A glutamate in a surface loop, flanked by glycine and asparagine, was the landmark of this site on a DUF937 domain-containing protein from an Actinomycetes bacterium. The binder was an antibody Fv. All structures and outcomes here were computer predictions, not bench measurements.

Target: MSAIDEVKQLIRDRDLSGITQKFRESGLDEQVSSWISKGENLPVVGDQIEKALGNDVVSGIAAKLGITTSQAADEIAQAVPEVVDELTPDGELPRTAS

Starting antibody: VH: QVQLQESGPGLVKPSETLSLTCTVSGGSISSDTNFWGWIRQPPGKGLEWIGSIYYSEITKYNPSLKSRVTISVDTSKNQFSLKMNSMTAADTAVYYCARPNFSFDNPKSPNFRSSFLYWGQGTLVTVSS VL: QSALTQPPSVSGAPGQRVAISCTGSSANIGRKSDVHWYQQLPRTAPKLLIYGDDERPSGVPDRFSGSQSGTSASLVITGLQPEDEADYFCQSYDKSRKINVFGTGTKVTVL

H: and L: mark the heavy and light chains, and unprefixed residues, such as that glutamate, Glu40, belong to the target. Numbering is sequential along each chain and follows no antibody scheme.

## Design 1: Light-chain aromatics

The changes were L:lysine 32 to tyrosine, L:serine 33 to tyrosine and L:lysine 98 to histidine. L:Lys32 had formed a salt bridge with Asp85, rested against Pro89 and hydrogen-bonded to the Gly39 and Thr88 backbones. L:Ser33 had grazed Lys38 and Gly39, while L:Lys98 had paired with Glu82.

The predicted verdict was strongly destabilizing for binding, so the starting design stayed. No reliable complex emerged. Removing two positive charges from acidic partners was a plausible cause, though no change was tested alone.

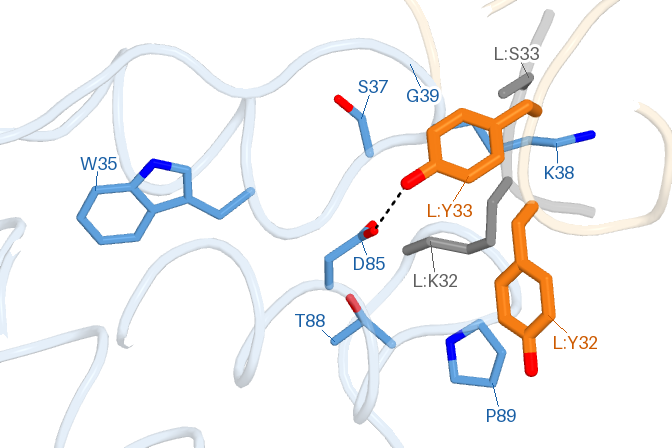
L:lysine 32 to tyrosine and L:serine 33 to tyrosine near Gly39, Asp85 and Pro89, with old side chains gray, new ones orange and target residues blue. These views use one predicted model apiece and draw its polar contacts as dashes; some don't hold up in repeat predictions, and the text doesn't count them.

## Design 2: Conservative CDR1 swaps

This design combined H:phenylalanine 35 to leucine, L:arginine 31 to lysine and L:aspartate 34 to glutamate. H:Phe35 had leaned on Leu42, while L:Arg31 and L:Asp34 had formed salt bridges with Asp90 and Lys38, respectively.

The variant was predicted to be a stronger binder and became the best design so far. H:Leu35 and L:Lys31 made only glancing contacts, and L:Glu34 lay against Lys38. Both salt bridges disappeared, as did that between L:Lys32 and Asp85. However, H:Tyr54 switched its hydrogen bond from Glu40 to Gln31, H:Phe102 met Glu30, and the H:Pro110 backbone bonded to Ser33. These gains along the target's helix may have outweighed the losses.

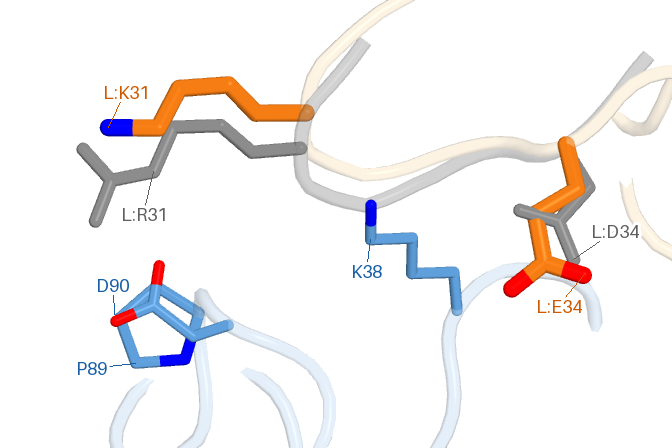
L:arginine 31 to lysine and L:aspartate 34 to glutamate, with Lys38, Pro89 and Asp90.

## Design 3: A ring in CDR-H2

The change was H:isoleucine 58 to tyrosine, where the isoleucine had nestled against Pro43 and Val45.

The predicted call was reduced binding, and isoleucine stayed. Tyrosine kept only Pro43, and although L:Lys32 regained Asp85, the new helix contacts vanished. The longer, flat side chain probably suited this small nonpolar patch less well.

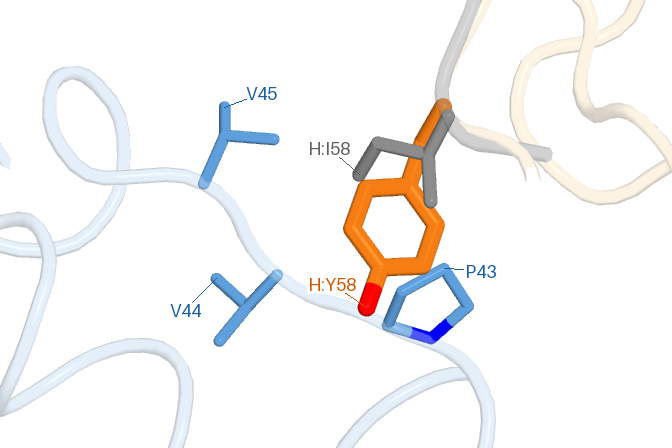
H:isoleucine 58 to tyrosine beside Pro43, Val44 and Val45.

## Design 4: Polar residues in both CDR3 loops

H:phenylalanine 112 to lysine came with L:tyrosine 93 to asparagine. H:Phe112 had covered Ser34, Glu40 and Leu42, with backbone hydrogen bonds to Ser33 and Ser37. L:Tyr93 had lain across Gly39 and Glu40.

The result was modelled as a looser binder than the best design so far and was dropped. The antibody repositioned, H:Lys112 found no lasting partner, and L:Asn93 retained only Glu40. Losing either ring's broad surface could have been responsible.

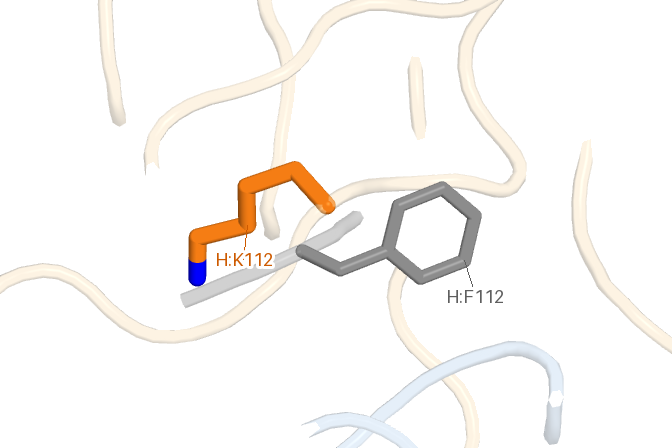
H:phenylalanine 112 to lysine, with the old binder overlaid on the new pose and no target residue close enough to draw.

## Design 5: Facing Lys38

Next came L:glutamate 34 to tyrosine, at a position that had rested against Lys38.

In the computed complex, this change reduced affinity, and it was not kept. Tyrosine still touched Lys38, but the antibody settled differently and lost the helix contacts from design 2. A negative charge near that lysine probably helped, even without a salt bridge.

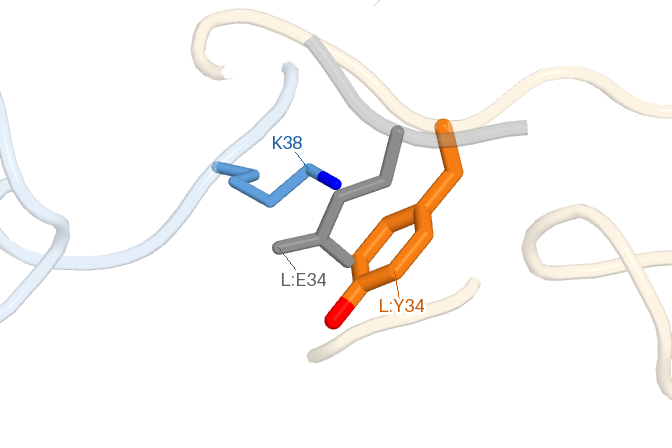
L:glutamate 34 to tyrosine next to Lys38.

## Design 6: Valine in CDR-H3

H:phenylalanine 112 to valine, made alone, replaced the ring covering Ser34, Glu40 and Leu42.

The prediction was destabilizing for binding, so phenylalanine remained. Valine held no persistent contact, and the same helix contacts disappeared. It was presumably too short to fill the ring's place.

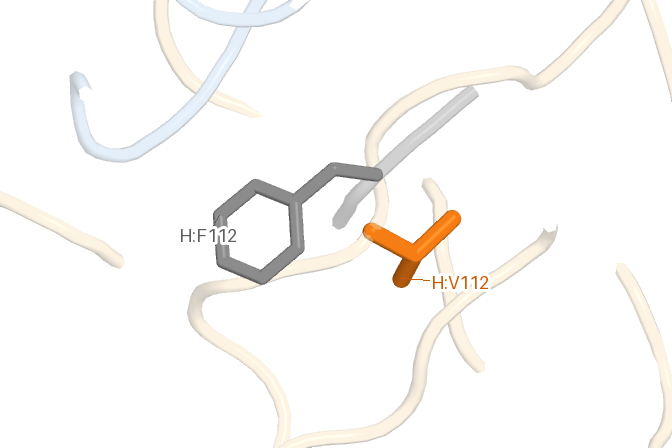
H:phenylalanine 112 to valine, with the old binder superimposed on the new pose and no target residue within drawing range.

## Design 7: Leucine in CDR-H3

H:phenylalanine 112 to leucine put a longer aliphatic side chain at the same spot over Ser34, Glu40 and Leu42.

This variant was predicted to be a much weaker binder than the best design so far and was discarded. It could not be placed on the target with confidence. This arrangement of CDR-H3 seemed to rely on the ring, though the contacts did not explain why leucine fared worse than valine.

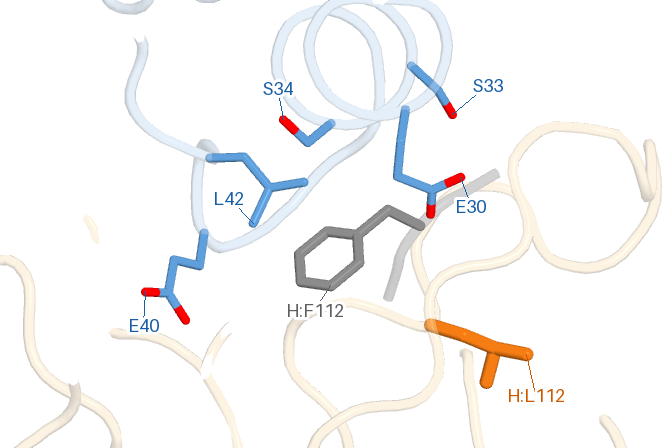
H:phenylalanine 112 to leucine, laid onto the earlier design's pose near Ser34, Glu40 and Leu42.

## Design 8: Changes across three loops

The changes were H:tyrosine 54 to methionine, H:phenylalanine 104 to histidine and L:glycine 30 to glutamate. H:Tyr54 had hydrogen-bonded to Gln31 and sat against Pro43. H:Phe104 had only brushed Glu30, and L:Gly30 had skimmed Lys38.

The computed call was sharply reduced binding, and none was retained. No dependable binding geometry appeared. H:Tyr54 had the most contact to lose, making its replacement a suspect, but the effects could not be separated.

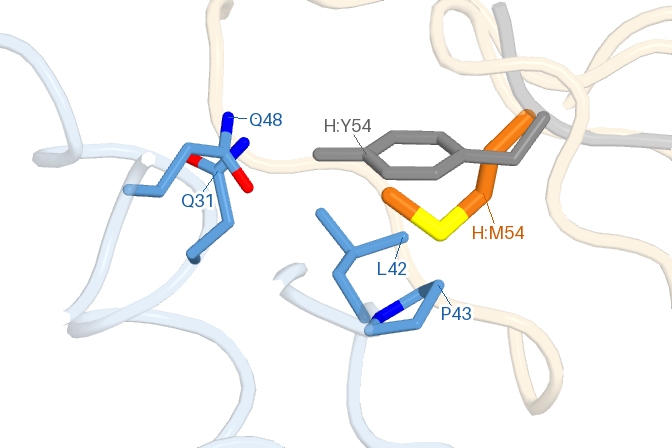
H:tyrosine 54 to methionine, placed on the earlier design's pose with Gln31, Leu42, Pro43 and Gln48.

## Design 9: Lysine in CDR-L3

L:tyrosine 93 to lysine exchanged the ring lying on Gly39 and Glu40 for a positive charge.

The resulting antibody was expected to bind far more loosely, so tyrosine stayed. Its placement on the target was unresolved. Glycine leaves the backbone exposed for a flat ring to cover, and a charge complementary to Glu40 was apparently no substitute.

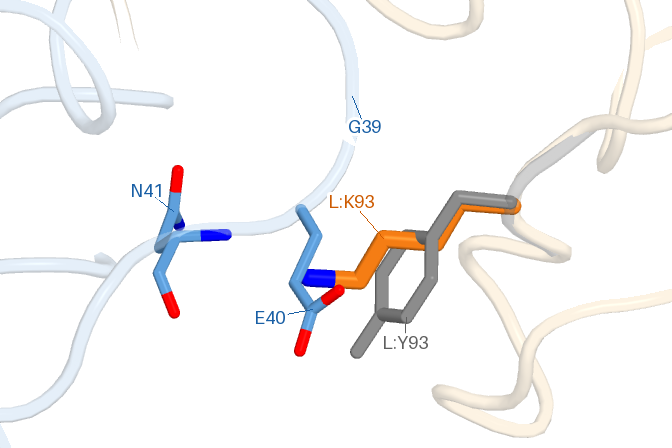
L:tyrosine 93 to lysine, overlaid on the earlier design's pose beside Gly39, Glu40 and Asn41.

## Design 10: Smaller CDR3 side chains

H:phenylalanine 104 to glycine accompanied L:tyrosine 93 to threonine. The first ring had grazed Glu30, and the second had covered Gly39 and Glu40.

The pair lowered predicted affinity and was set aside. The antibody moved, H:Gly104 had no stable contact, and L:Thr93 scarcely reached Glu40. H:Lys60 also lost its bond to the Asn41 backbone. This fitted a need for the L:Tyr93 ring, although glycine may also have loosened CDR-H3.

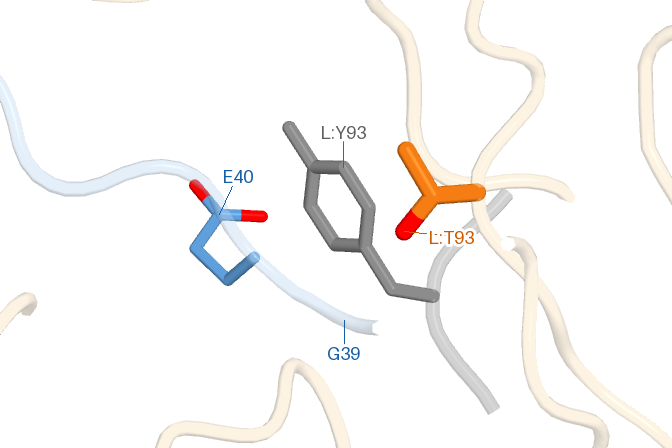
L:tyrosine 93 to threonine with Gly39 and Glu40.

## Design 11: The base of CDR-H3

The change was H:proline 100 to lysine. The proline had made no consistent contact with the target.

The predicted verdict was strongly stabilizing for binding, and this became the best design so far. H:Lys100 formed a salt bridge with Glu40, H:Leu35 closed against the same residue, and H:Asp32 hydrogen-bonded to Gln31 and Gln48. Contacts along CDR-H3 also changed: H:Phe104 now lay along the helix, while H:Phe112 disengaged. The new charge pair probably drove the gain, perhaps helped by lifting proline's backbone constraint.

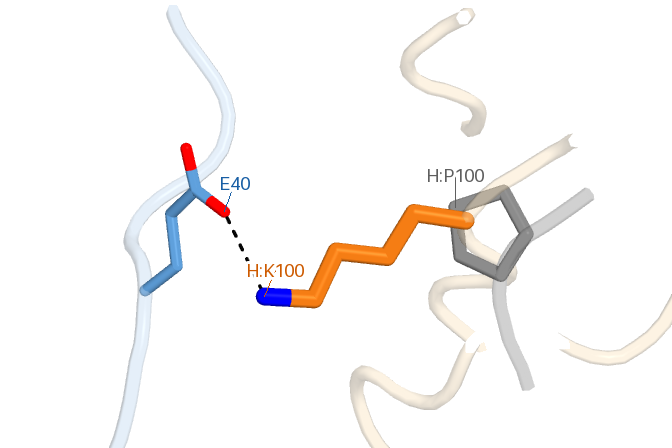
H:proline 100 to lysine beside Glu40.

## Design 12: Two CDR-H3 phenylalanines

H:phenylalanine 104 to tyrosine was combined with H:phenylalanine 112 to leucine. H:Phe104 had contacted Ser33, Ser34 and Ser37, with a backbone hydrogen bond to Glu30. H:Phe112 no longer had a regular partner.

This variant was predicted to bind more strongly, and both changes were carried forward. H:Tyr104 preserved the old contacts, and H:Leu112 stayed disengaged. H:Asp105 gained a backbone bond to Glu30, despite bringing like charges together. Tyrosine may have suited the serine-rich surface, though its effect was not isolated. The leucine, so costly in design 7, was probably tolerated because its position had left the interface.

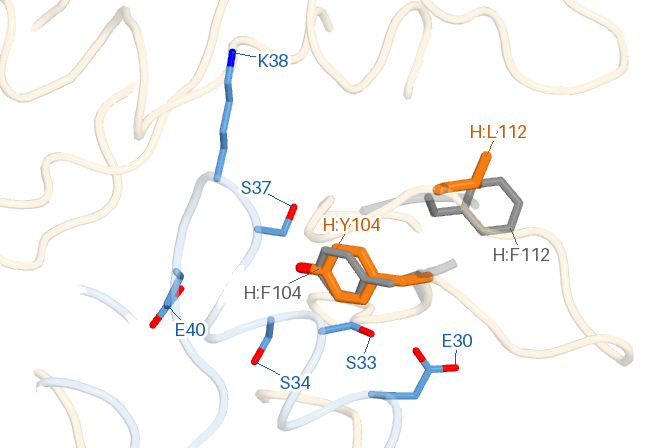
H:phenylalanine 104 to tyrosine and H:phenylalanine 112 to leucine, with Glu30, Ser33, Ser34 and Ser37.

## Design 13: A CDR-L1 hydroxyl

L:serine 33 to alanine trimmed a residue that had lightly touched Lys38 and Gly39.

The call was essentially no change in predicted binding, and serine stayed. Alanine still brushed Lys38, suggesting that the hydroxyl had contributed little.

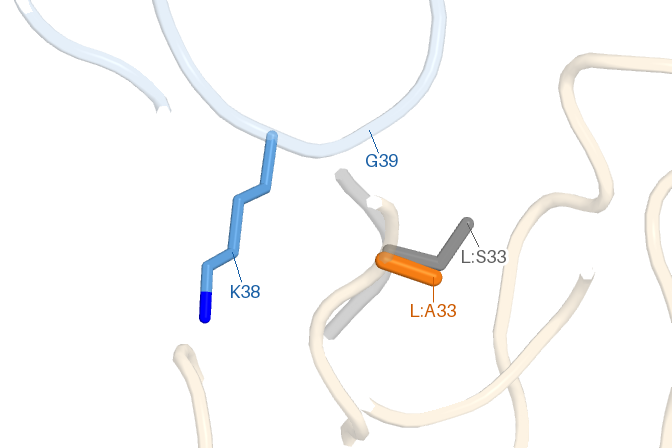
L:serine 33 to alanine near Lys38 and Gly39.

## Design 14: CDR-H1 and CDR-H3

The changes were H:asparagine 34 to tyrosine and H:arginine 113 to lysine. H:Asn34 had skimmed Leu42, and H:Arg113 had just reached Ser37 and Lys38.

The result was computed to bind about as tightly as the best design so far and was not adopted. H:Tyr34 remained marginal, and H:Lys113 had no sustained contact. H:Tyr104 and H:Asp105 lost their backbone bonds to Glu30, and the contacts did not explain why that cost so little.

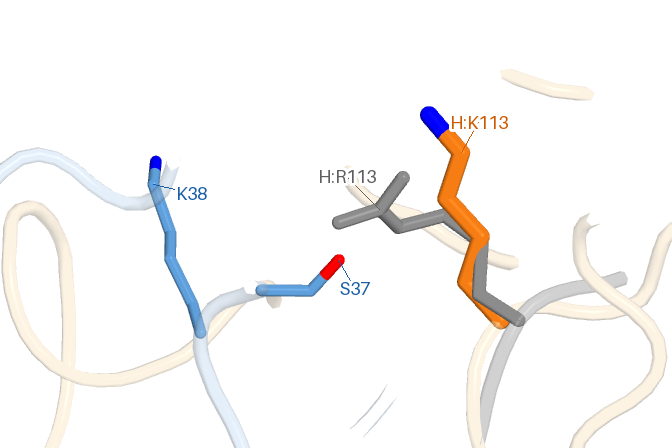
H:arginine 113 to lysine near Ser37 and Lys38.

## Design 15: An amide and an acid

H:threonine 33 to asparagine came with H:lysine 100 to glutamate. H:Thr33 had rested on Glu30, and H:Lys100 had paired with Glu40.

Together they greatly reduced modelled affinity and were rejected. H:Asn33 only grazed Glu30 and Leu42, while H:Glu100 put a negative charge beside Glu40. The antibody shifted, and L:Lys32 lost its salt bridge to Asp85. Turning attraction into repulsion was the likeliest cause, though the asparagine may have contributed.

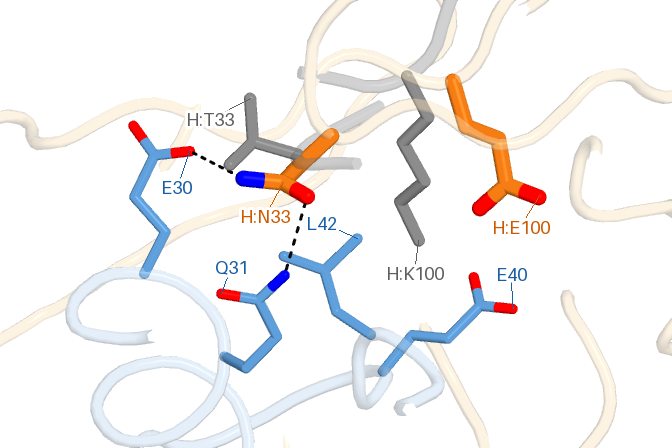
H:threonine 33 to asparagine and H:lysine 100 to glutamate, with Glu30, Gln31, Glu40 and Leu42.

## What the predictions favored

Design 12 was the overall best, with a confidently modelled interface and far better predicted binding than the start. It carried H:Leu35, L:Lys31 and L:Glu34 from design 2, H:Lys100 from design 11, and its own H:Tyr104 and H:Leu112.

Final antibody: VH: QVQLQESGPGLVKPSETLSLTCTVSGGSISSDTNLWGWIRQPPGKGLEWIGSIYYSEITKYNPSLKSRVTISVDTSKNQFSLKMNSMTAADTAVYYCARKNFSYDNPKSPNLRSSFLYWGQGTLVTVSS VL: QSALTQPPSVSGAPGQRVAISCTGSSANIGKKSEVHWYQQLPRTAPKLLIYGDDERPSGVPDRFSGSQSGTSASLVITGLQPEDEADYFCQSYDKSRKINVFGTGTKVTVL

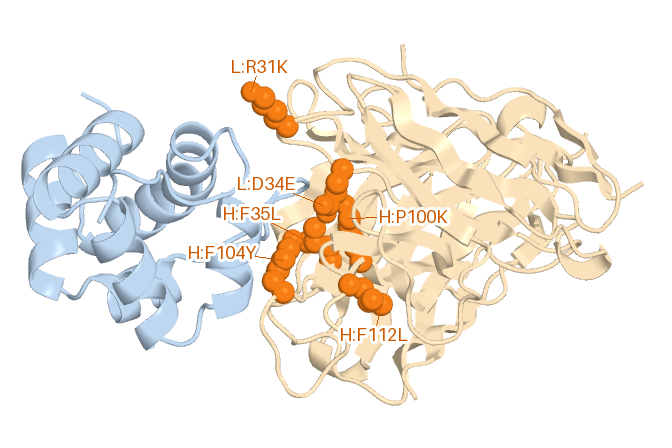
The whole final complex, with the target pale blue, the binder pale orange and side chains that differ from the start as orange spheres.

The predictions favored positive charges aimed at the target's acids. H:Lys60 and H:Lys100 converged on Glu40, L:Lys32 and L:Lys95 met Asp85, L:Lys98 met Glu82, and L:Lys31 met Asp90. Lys38 was matched by the acidic L:Glu34 and L:Asp53.

They also favored rings at L:Tyr93 over Gly39 and Glu40, H:Tyr54 on Pro43, and H:Tyr104 along the serines, with compact H:Ile58 beside Pro43. The patch of Ser34, Glu40 and Leu42 appeared to want a phenylalanine, supplied earlier by H:Phe112 and finally by H:Phe102.

The changes to avoid, by these predictions, were placing an acid beside Glu40, stripping the light chain's paired lysines, putting tyrosine at H:58 or L:34, and replacing a ring with a nonaromatic side chain while it still lay against the target.